# Mutating a helical minibinder against an MmcQ/YjbR family protein

The target is an MmcQ/YjbR family DNA-binding protein from Algimonas. The site in question combines β-strands with neighboring loops and part of a helix.

Target sequence: MSVNTTTSDAHVHTVAIALTSAFMTEQWMGSHVYKVGDAERFKMFAILSPGQSKLTLKTASPDIADLLIQAGVAERNAHLPRGGWVALKLDLLSPDDVSERLTASHALVAATLPKVIQKKFGLD

The binder is a 92-residue miniprotein with three helices.

Starting sequence: MSRRRRRALYDLHMRFLAILIAFLDLDNYIHENIRDPERHRRAERFLQRQKRRAARIYENEFMPAADAGDVELAERLVRAALRLLRAVERRV

Folding the sequences together gives this model.
């Protein structure tokens, strides 16, 4: 059996939109922005750069981001120097690894929504 | 529009989105680190004001500039959004 060590844009999309109260908006030039909440009150938890095999998302801490970068599977985004955000290299990560990171990013970001919104969408 | 110009505009667009996300990190910082209710409310209101201004720049100015292929204007607009973010950073 082959071992899948890369992750496709389609896998990212499928996993991200299946997360609780997650939705996607296609922004300028086809970038995919994944959001949790609803159209009126949302927060972005991931950005997919189509064709560049990069997925920007939040990790639990700057220390975790540093570990991923040291392992060579992620890059620092120069415009997101704090908060534990990284750009994952999809060509170097398995679908299971990416699914875990998407799930974690969604949970971390959802926890920052107002509590009434969290309860409304079952995010608590 | 040339391939180089499209690439430059795409890169500027990704930078603009990163700036908009960075307001999320500052909002989290305010909620976790500013315990005084009065200071919290002031910082949150200021952040939300700057975030809304950046979002309006994105929709009303950046996207039309990018559609027009105007790399110089698009870059100025990214810098304007960055200044709004930095204004929040200085207050917290």
């Amino acid at each position: 059996m082959s071992v899948n060590t890369t992750t496709s844009d389609a896998h990212v999309h499928t996993v991200a939109i299946a997360l609780t109260s997650a939705f996607m908006t296609e922004q300028w030039m086809g970038s995919h922005v994944y959001k949790v909440g609803d159209a009126e009150r949302f927060k972005m938890f991931a950005i997919l750069s189509p064709g560049q095999s990069k997925l920007t998302l939040k990790t639990a801490s700057p220390d975790i981001a540093d570990l991923l970068i040291q392992a060579g599977v992620a890059e620092r985004n120069a415009h997101l120097p704090r908060g534990g955000w990284v750009a994952l290299k999809l060509d170097l990560l398995s679908p299971d690894d990416v699914s875990e990171r998407l799930t974690a990013s969604h949970a971390l970001v959802a926890a920052t929504l107002p509590k009434v919104i969290q309860k409304k969408f079952g995010l608590d | 529009m040339s391939r180089r110009r499209r690439r430059a505009l795409y890169d500027l667009h990704m930078r603009f989105l990163a700036i908009l996300i960075a307001f999320l990190d500052l909002d989290n910082y305010i909620h976790e680190n500013i315990r005084d209710p009065e200071r919290h409310r002031r910082a949150e209101r200021f952040l939300q004001r700057q975030k809304r201004r950046a979002a309006r720049i994105y929709e009303n100015e950046f996207m039309p500039a990018a559609d027009a292929g105007d790399v110089e204007l698009a870059e100025r607009l990214v810098r304007a959004a960055l200044r709004l973010l930095r204004a929040v950073e200085r207050r917290v």

All the complexes are computer models, and the binding outcomes drawn from them are predictions, not measurements. Each round mutates the binder and compares it with the baseline, the best design so far. The starting design has no reliable placement on the target, so its residues have no assignable contacts.

## Round 1: Met14→Leu/Glu89→Ile

Met14 in helix 1 becomes a branched leucine, and Glu89 in helix 3 trades its charge for a hydrophobic side chain. The pair is predicted to weaken binding. The variant also lacks a defined position, so contacts offer no explanation.

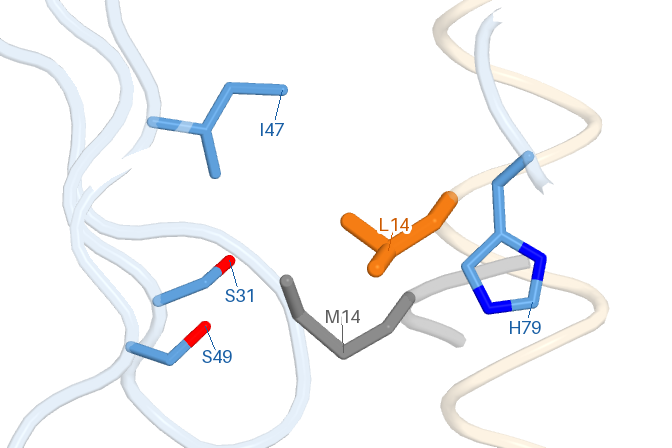
Met14→Leu near target Ser31, Ile47, Ser49 and His79, with the old side chain gray, the new one orange and target residues blue. These views use one predicted model apiece and draw its polar contacts as dashes; the text counts only contacts that most of the models share.

## Round 2: Met14→Gln/Arg15→Gln

Two neighbors in helix 1, one hydrophobic and one positive, become neutral amides. By the model, this design is less likely to bind. It stays undocked, and the two effects cannot be separated.

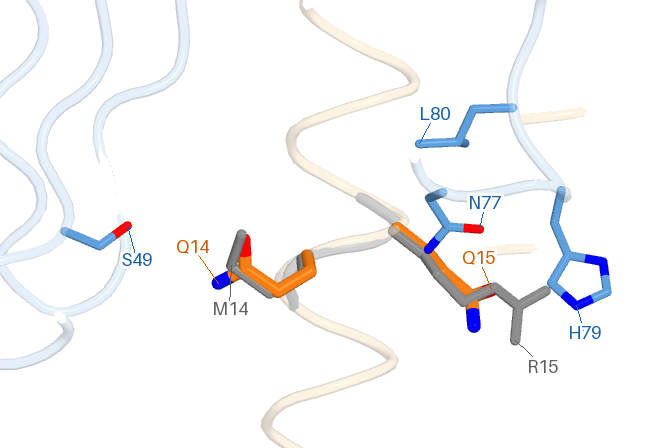
Met14→Gln/Arg15→Gln near target Ser49, Asn77, His79 and Leu80, with the old binder overlaid on the new pose.

## Round 3: Ile21→Thr/Asn28→Asp

Further along helix 1, Ile21 becomes smaller and more polar, while Asn28 acquires a negative charge. The combination is predicted to be deleterious, and no trustworthy interface emerges to show why.

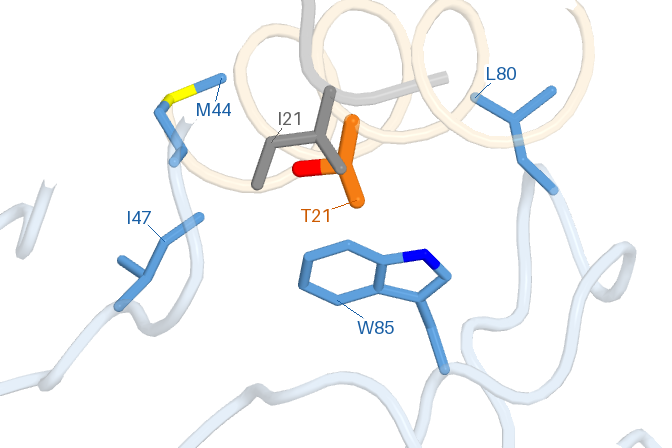
Ile21→Thr beside target Met44, Ile47, Leu80 and Trp85.

## Round 4: Arg15→Ala

Here Arg15 alone is cut back to a methyl group. Predicted binding weakens. Alanine suits a helix well, so the arginine side chain may contribute something, though the uncertain placement hides what.

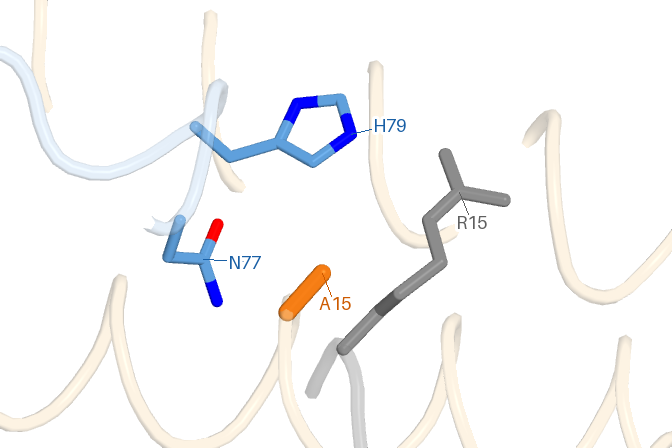
Arg15→Ala near target Asn77 and His79.

## Round 5: Tyr10→Phe/Asp25→Gly

In helix 1, Tyr10 loses its hydroxyl and Asp25 its whole side chain. The variant is predicted to bind worse and remains unplaced. Glycine tends to loosen helices, which is one possible cause.

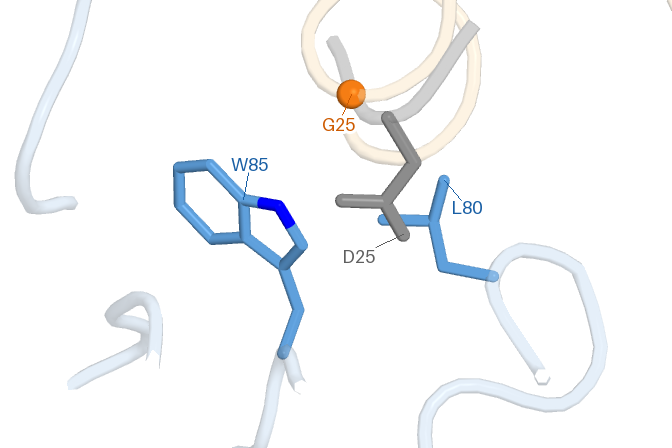
Asp25→Gly near target Leu80 and Trp85, with the old binder overlaid on the new pose.

## Round 6: Leu9→Gln/Asp67→Glu

Leu9 in helix 1 turns polar, and Asp67 in helix 2 lengthens by one methylene. The model rates binding as less likely, with no settled complex to implicate either mutation.

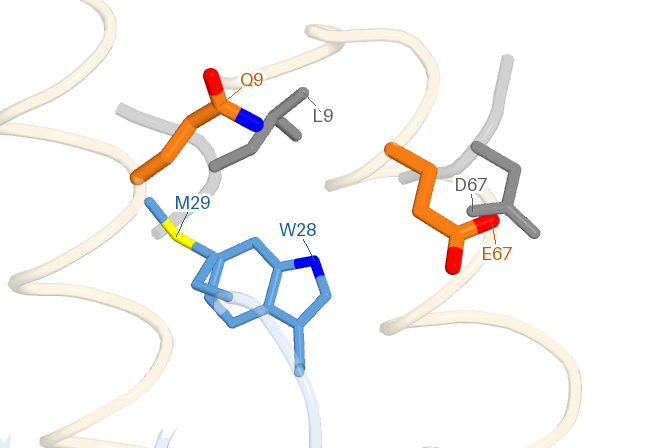
Leu9→Gln/Asp67→Glu near target Trp28 and Met29.

## Round 7: Arg7→Tyr/Ile21→Val

An aromatic ring replaces Arg7 early in helix 1, and Ile21 sheds one carbon. Together they are predicted to weaken binding, again without a dependable pose. Both variants that shrink Ile21 have lost ground, but each carries a second mutation.

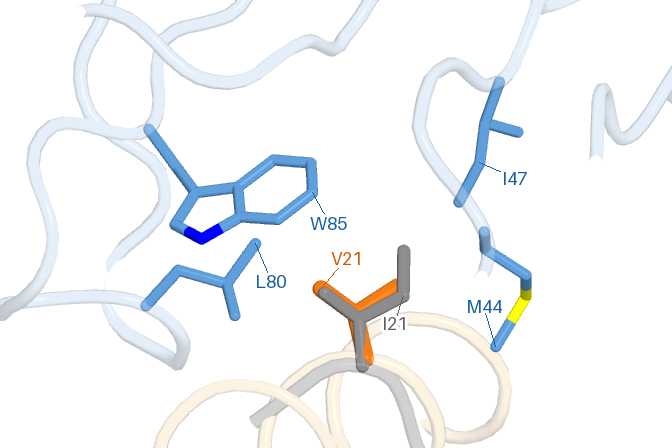
Ile21→Val beside target Met44, Ile47, Leu80 and Trp85.

## Round 8: Glu89→Trp

A bulky indole replaces the carboxylate near the end of helix 3. This is predicted to be deleterious. As with isoleucine here, the added hydrophobic surface fails to anchor the binder.

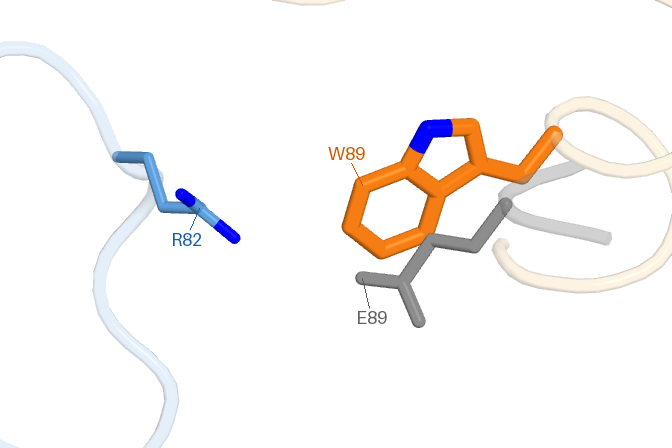
Glu89→Trp near target Arg82.

## Round 9: Leu20→Met/Asp27→Ser

In helix 1, Leu20 becomes a more flexible methionine and Asp27 a small, uncharged serine. The design is predicted to bind worse. Its position is unresolved, and the starting sequence remains the baseline.

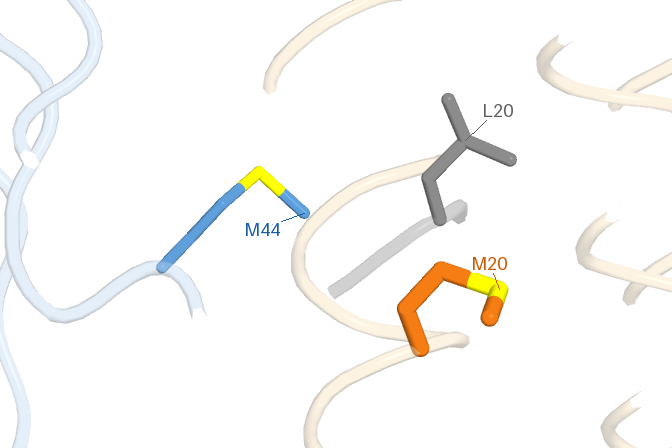
Leu20→Met beside target Met44.

## Round 10: His13→Asn/Asp27→Glu

His13 in helix 1 gives up its ring for a compact amide, while Asp27 keeps its charge and gains reach. The pair is predicted to strengthen binding and becomes the baseline.

The binder now docks convincingly. Asn13 lies against target Trp28, and Glu27 forms a salt bridge with target Lys43. Asparagine may fit better beside the indole, and the longer acid may reach the lysine more easily, but neither is tested alone.

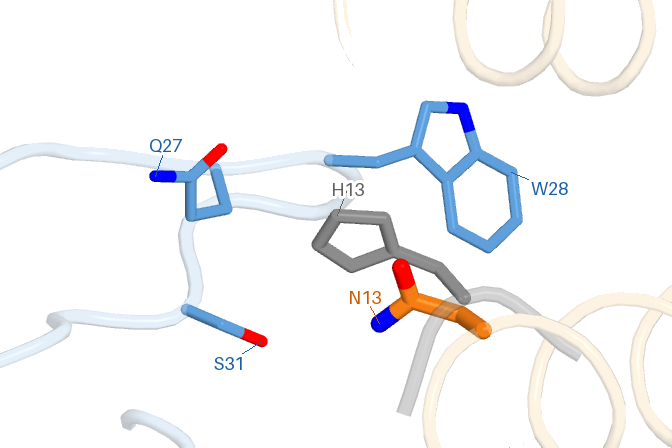
His13→Asn beside target Gln27, Trp28 and Ser31.

## Round 11: Leu9→Tyr/Asn28→His

Both helix 1 residues gain aromatic rings. In the baseline, Leu9 rests on target Trp28 and Asn28 on target Thr112. The variant is much less likely to bind, by the model. The defined pose disappears, perhaps because one or both rings crowd an existing contact.

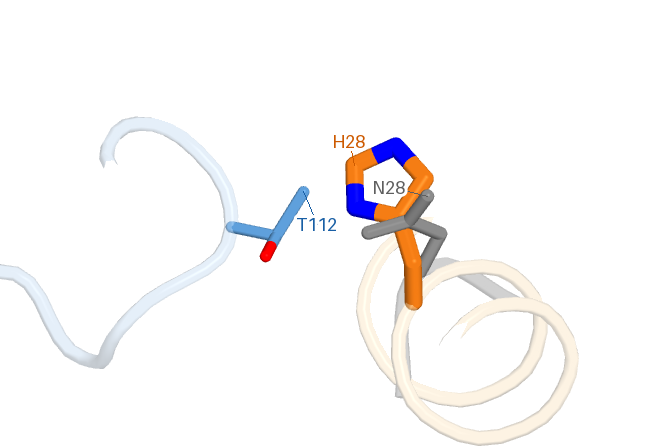
Asn28→His beside target Thr112.

## Round 12: Leu9→Glu/Leu17→Met

Leu9, against target Trp28, becomes an acid, and Leu17, against target Ile47 one strand region away in the sequence, becomes unbranched. Binding is predicted to weaken, and the docking turns uncertain. Burying a carboxylate against an indole face is probably costly, although the methionine could also contribute.

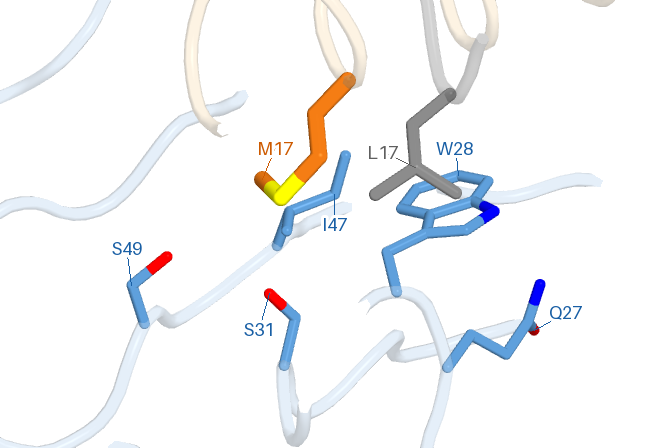
Leu17→Met among target Gln27, Trp28, Ser31, Ile47 and Ser49.

## Round 13: Asn13→Pro/Tyr58→Phe

Asn13 contacts target Trp28. Tyr58, in helix 2, leans on target Gln27 and hydrogen-bonds to the Trp28 backbone. Replacing them with proline and phenylalanine is predicted to be strongly deleterious.

No reliable complex survives. Proline probably distorts helix 1, and phenylalanine lacks the hydroxyl for that backbone bond; either could account for the loss.

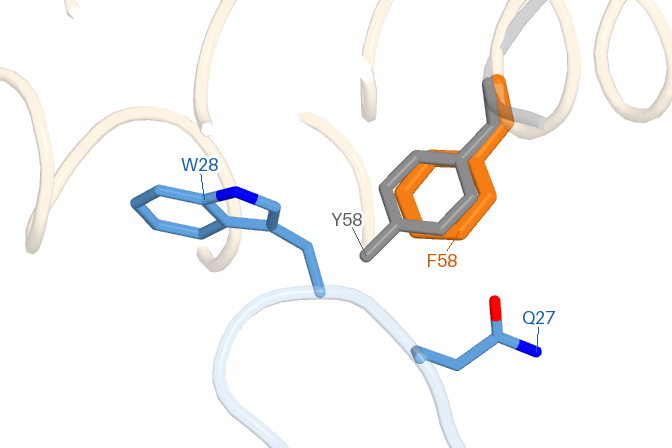
Tyr58→Phe near target Gln27 and Trp28, with the variant overlaid on the earlier design's pose.

## Round 14: Leu9→Phe

This single mutation keeps position 9 hydrophobic but offers target Trp28 a flat ring in place of leucine. The result is predicted to bind worse and loses its clear placement. Hydrophobicity alone seems insufficient, so shape probably matters.

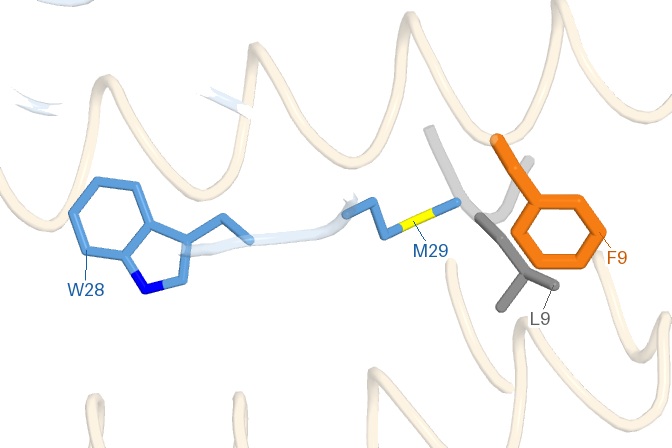
Leu9→Phe beside target Trp28 and Met29.

## Round 15: Ala22→Trp/Ala66→Ile

Two alanines grow: Ala22 in helix 1, which has no consistent target contact, and Ala66 in helix 2, which touches target Trp28. The model makes this variant less likely to bind and cannot place it securely. The added bulk at either position may hold the binder off the surface.

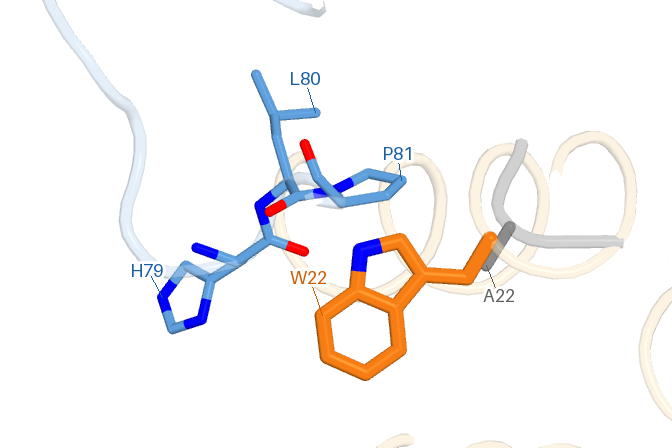
Ala22→Trp near target His79, Leu80 and Pro81.

## Round 16: Leu9→Ala

Leu9, the partner of target Trp28, is now trimmed to a methyl group. This is predicted to weaken binding sharply, and the pose is lost. Alanine probably leaves the indole poorly covered. Given the result with phenylalanine, leucine appears to have about the right size and shape.

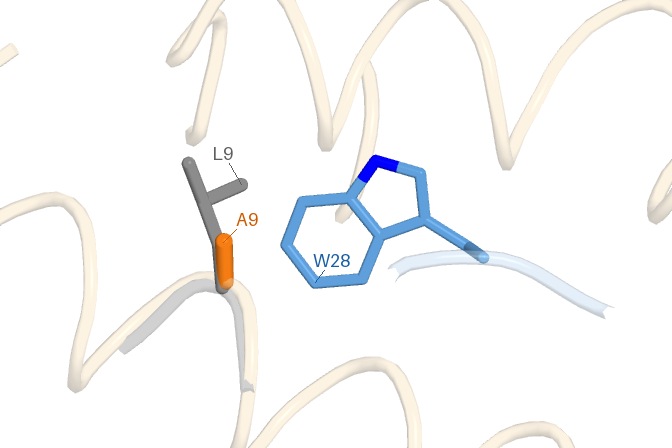
Leu9→Ala beside target Trp28, with the variant overlaid on the earlier design's pose.

## Round 17: Leu24→Gln

Leu24 in helix 1 nestles against target Lys43, Trp85 and Val109; glutamine gives it a polar tip. The mutant is predicted to bind far better and becomes the baseline.

Gln24 contacts target Lys43 and Met44 and hydrogen-bonds to the Met44 backbone. Nearby, binder Asn28 gains hydrogen bonds to target Lys43 and Thr112. Binder Leu20 loses touch with Met44, and the Glu27 salt bridge to Lys43 goes too. The likely lesson is that this hydrophobic-looking patch contains a backbone polar group that an amide can satisfy and leucine cannot.

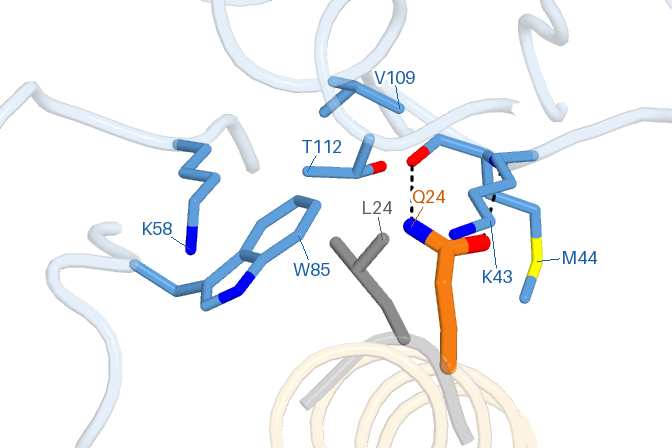
Leu24→Gln among target Lys43, Met44, Lys58, Trp85, Val109 and Thr112.

## Round 18: Asp25→Glu/Glu89→Arg

Asp25 in helix 1, which forms a salt bridge with target Lys58 and a hydrogen bond with target Trp85, is lengthened. Glu89, with no persistent target contact, reverses charge. The pair is predicted to be beneficial and is carried forward.

Glu25 keeps both polar interactions and adds packing against target Pro81 and Trp85. Binder Ile21 shifts from target Leu80 to Pro81, Ala22 also meets Pro81, and Ile19 reaches target His79, while Leu17 leaves target Val33. The longer acid plausibly lets the helix settle against this loop. Arg89 makes no lasting contact, but an indirect contribution cannot be excluded.

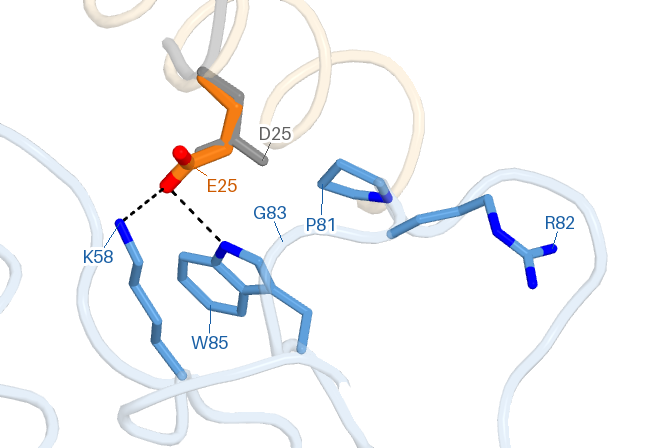
Asp25→Glu among target Lys58, Pro81, Arg82, Gly83 and Trp85.

## Round 19: Arg15→Ala/Ala22→Gln

Arg15, which lies along target His79 and hydrogen-bonds to it, is shortened, while Ala22, against target Pro81, is extended. The design is predicted to bind much worse.

Ala15 still touches His79 but loses the hydrogen bond, and Gln22 bonds to the His79 backbone. Binder Ile19 leaves His79, Ile21 and Glu25 leave Pro81, and Leu17 and Ile21 regain target Val33 and Leu80, respectively. Glutamine may push the helix off the loop, undoing the packing from round 18. Arg15→Ala was also unfavorable alone in round 4, so it may share the blame.

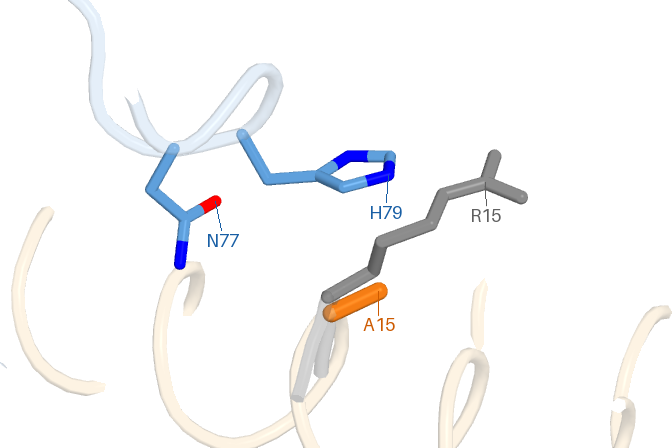
Arg15→Ala near target Asn77 and His79.

## The resulting design

The best design is that of round 18, carrying His13→Asn/Leu24→Gln/Asp25→Glu/Asp27→Glu/Glu89→Arg. It has a confidently modeled interface and is predicted to bind far better than the start.

Final sequence: MSRRRRRALYDLNMRFLAILIAFQELENYIHENIRDPERHRRAERFLQRQKRRAARIYENEFMPAADAGDVELAERLVRAALRLLRAVRRRV

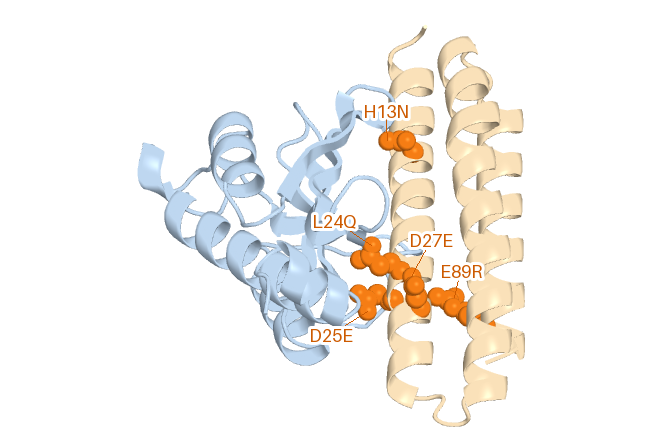
The whole final complex, with the target pale blue, the binder pale orange and side chains that differ from the start as orange spheres.

## What this target wants from a binder

The predictions favor a long helix across the site, supported by a second helix at target Trp28. Binder Leu9, Asn13, Tyr58, Met63, Ala66 and Asp67 surround that tryptophan, and Asn13 also hydrogen-bonds to target Ser31. Leucine is preferred at 9, with a compact amide at 13 and a hydrogen-bonding tyrosine at 58 as reasonable choices.

In the middle, the models place aliphatic binder residues Leu17 and Ile21 on target Ile47. The target's His79–Pro81 loop appears to suit arginine at 15 and a small side chain at 22.

Further along, the favored chemistry is polar: glutamine at 24 for the target Met44 backbone, glutamate at 25 for Lys58 and Trp85, and asparagine at 28 for Lys43. Gln24 is the clearest predicted gain, since it is introduced alone.

The predictions argue against shrinking Leu9 or making it aromatic. More tentatively, because these come from paired mutations, they disfavor charge at 9, proline or glycine within helix 1, a smaller residue at 21, and added bulk at 22, 28 or 66.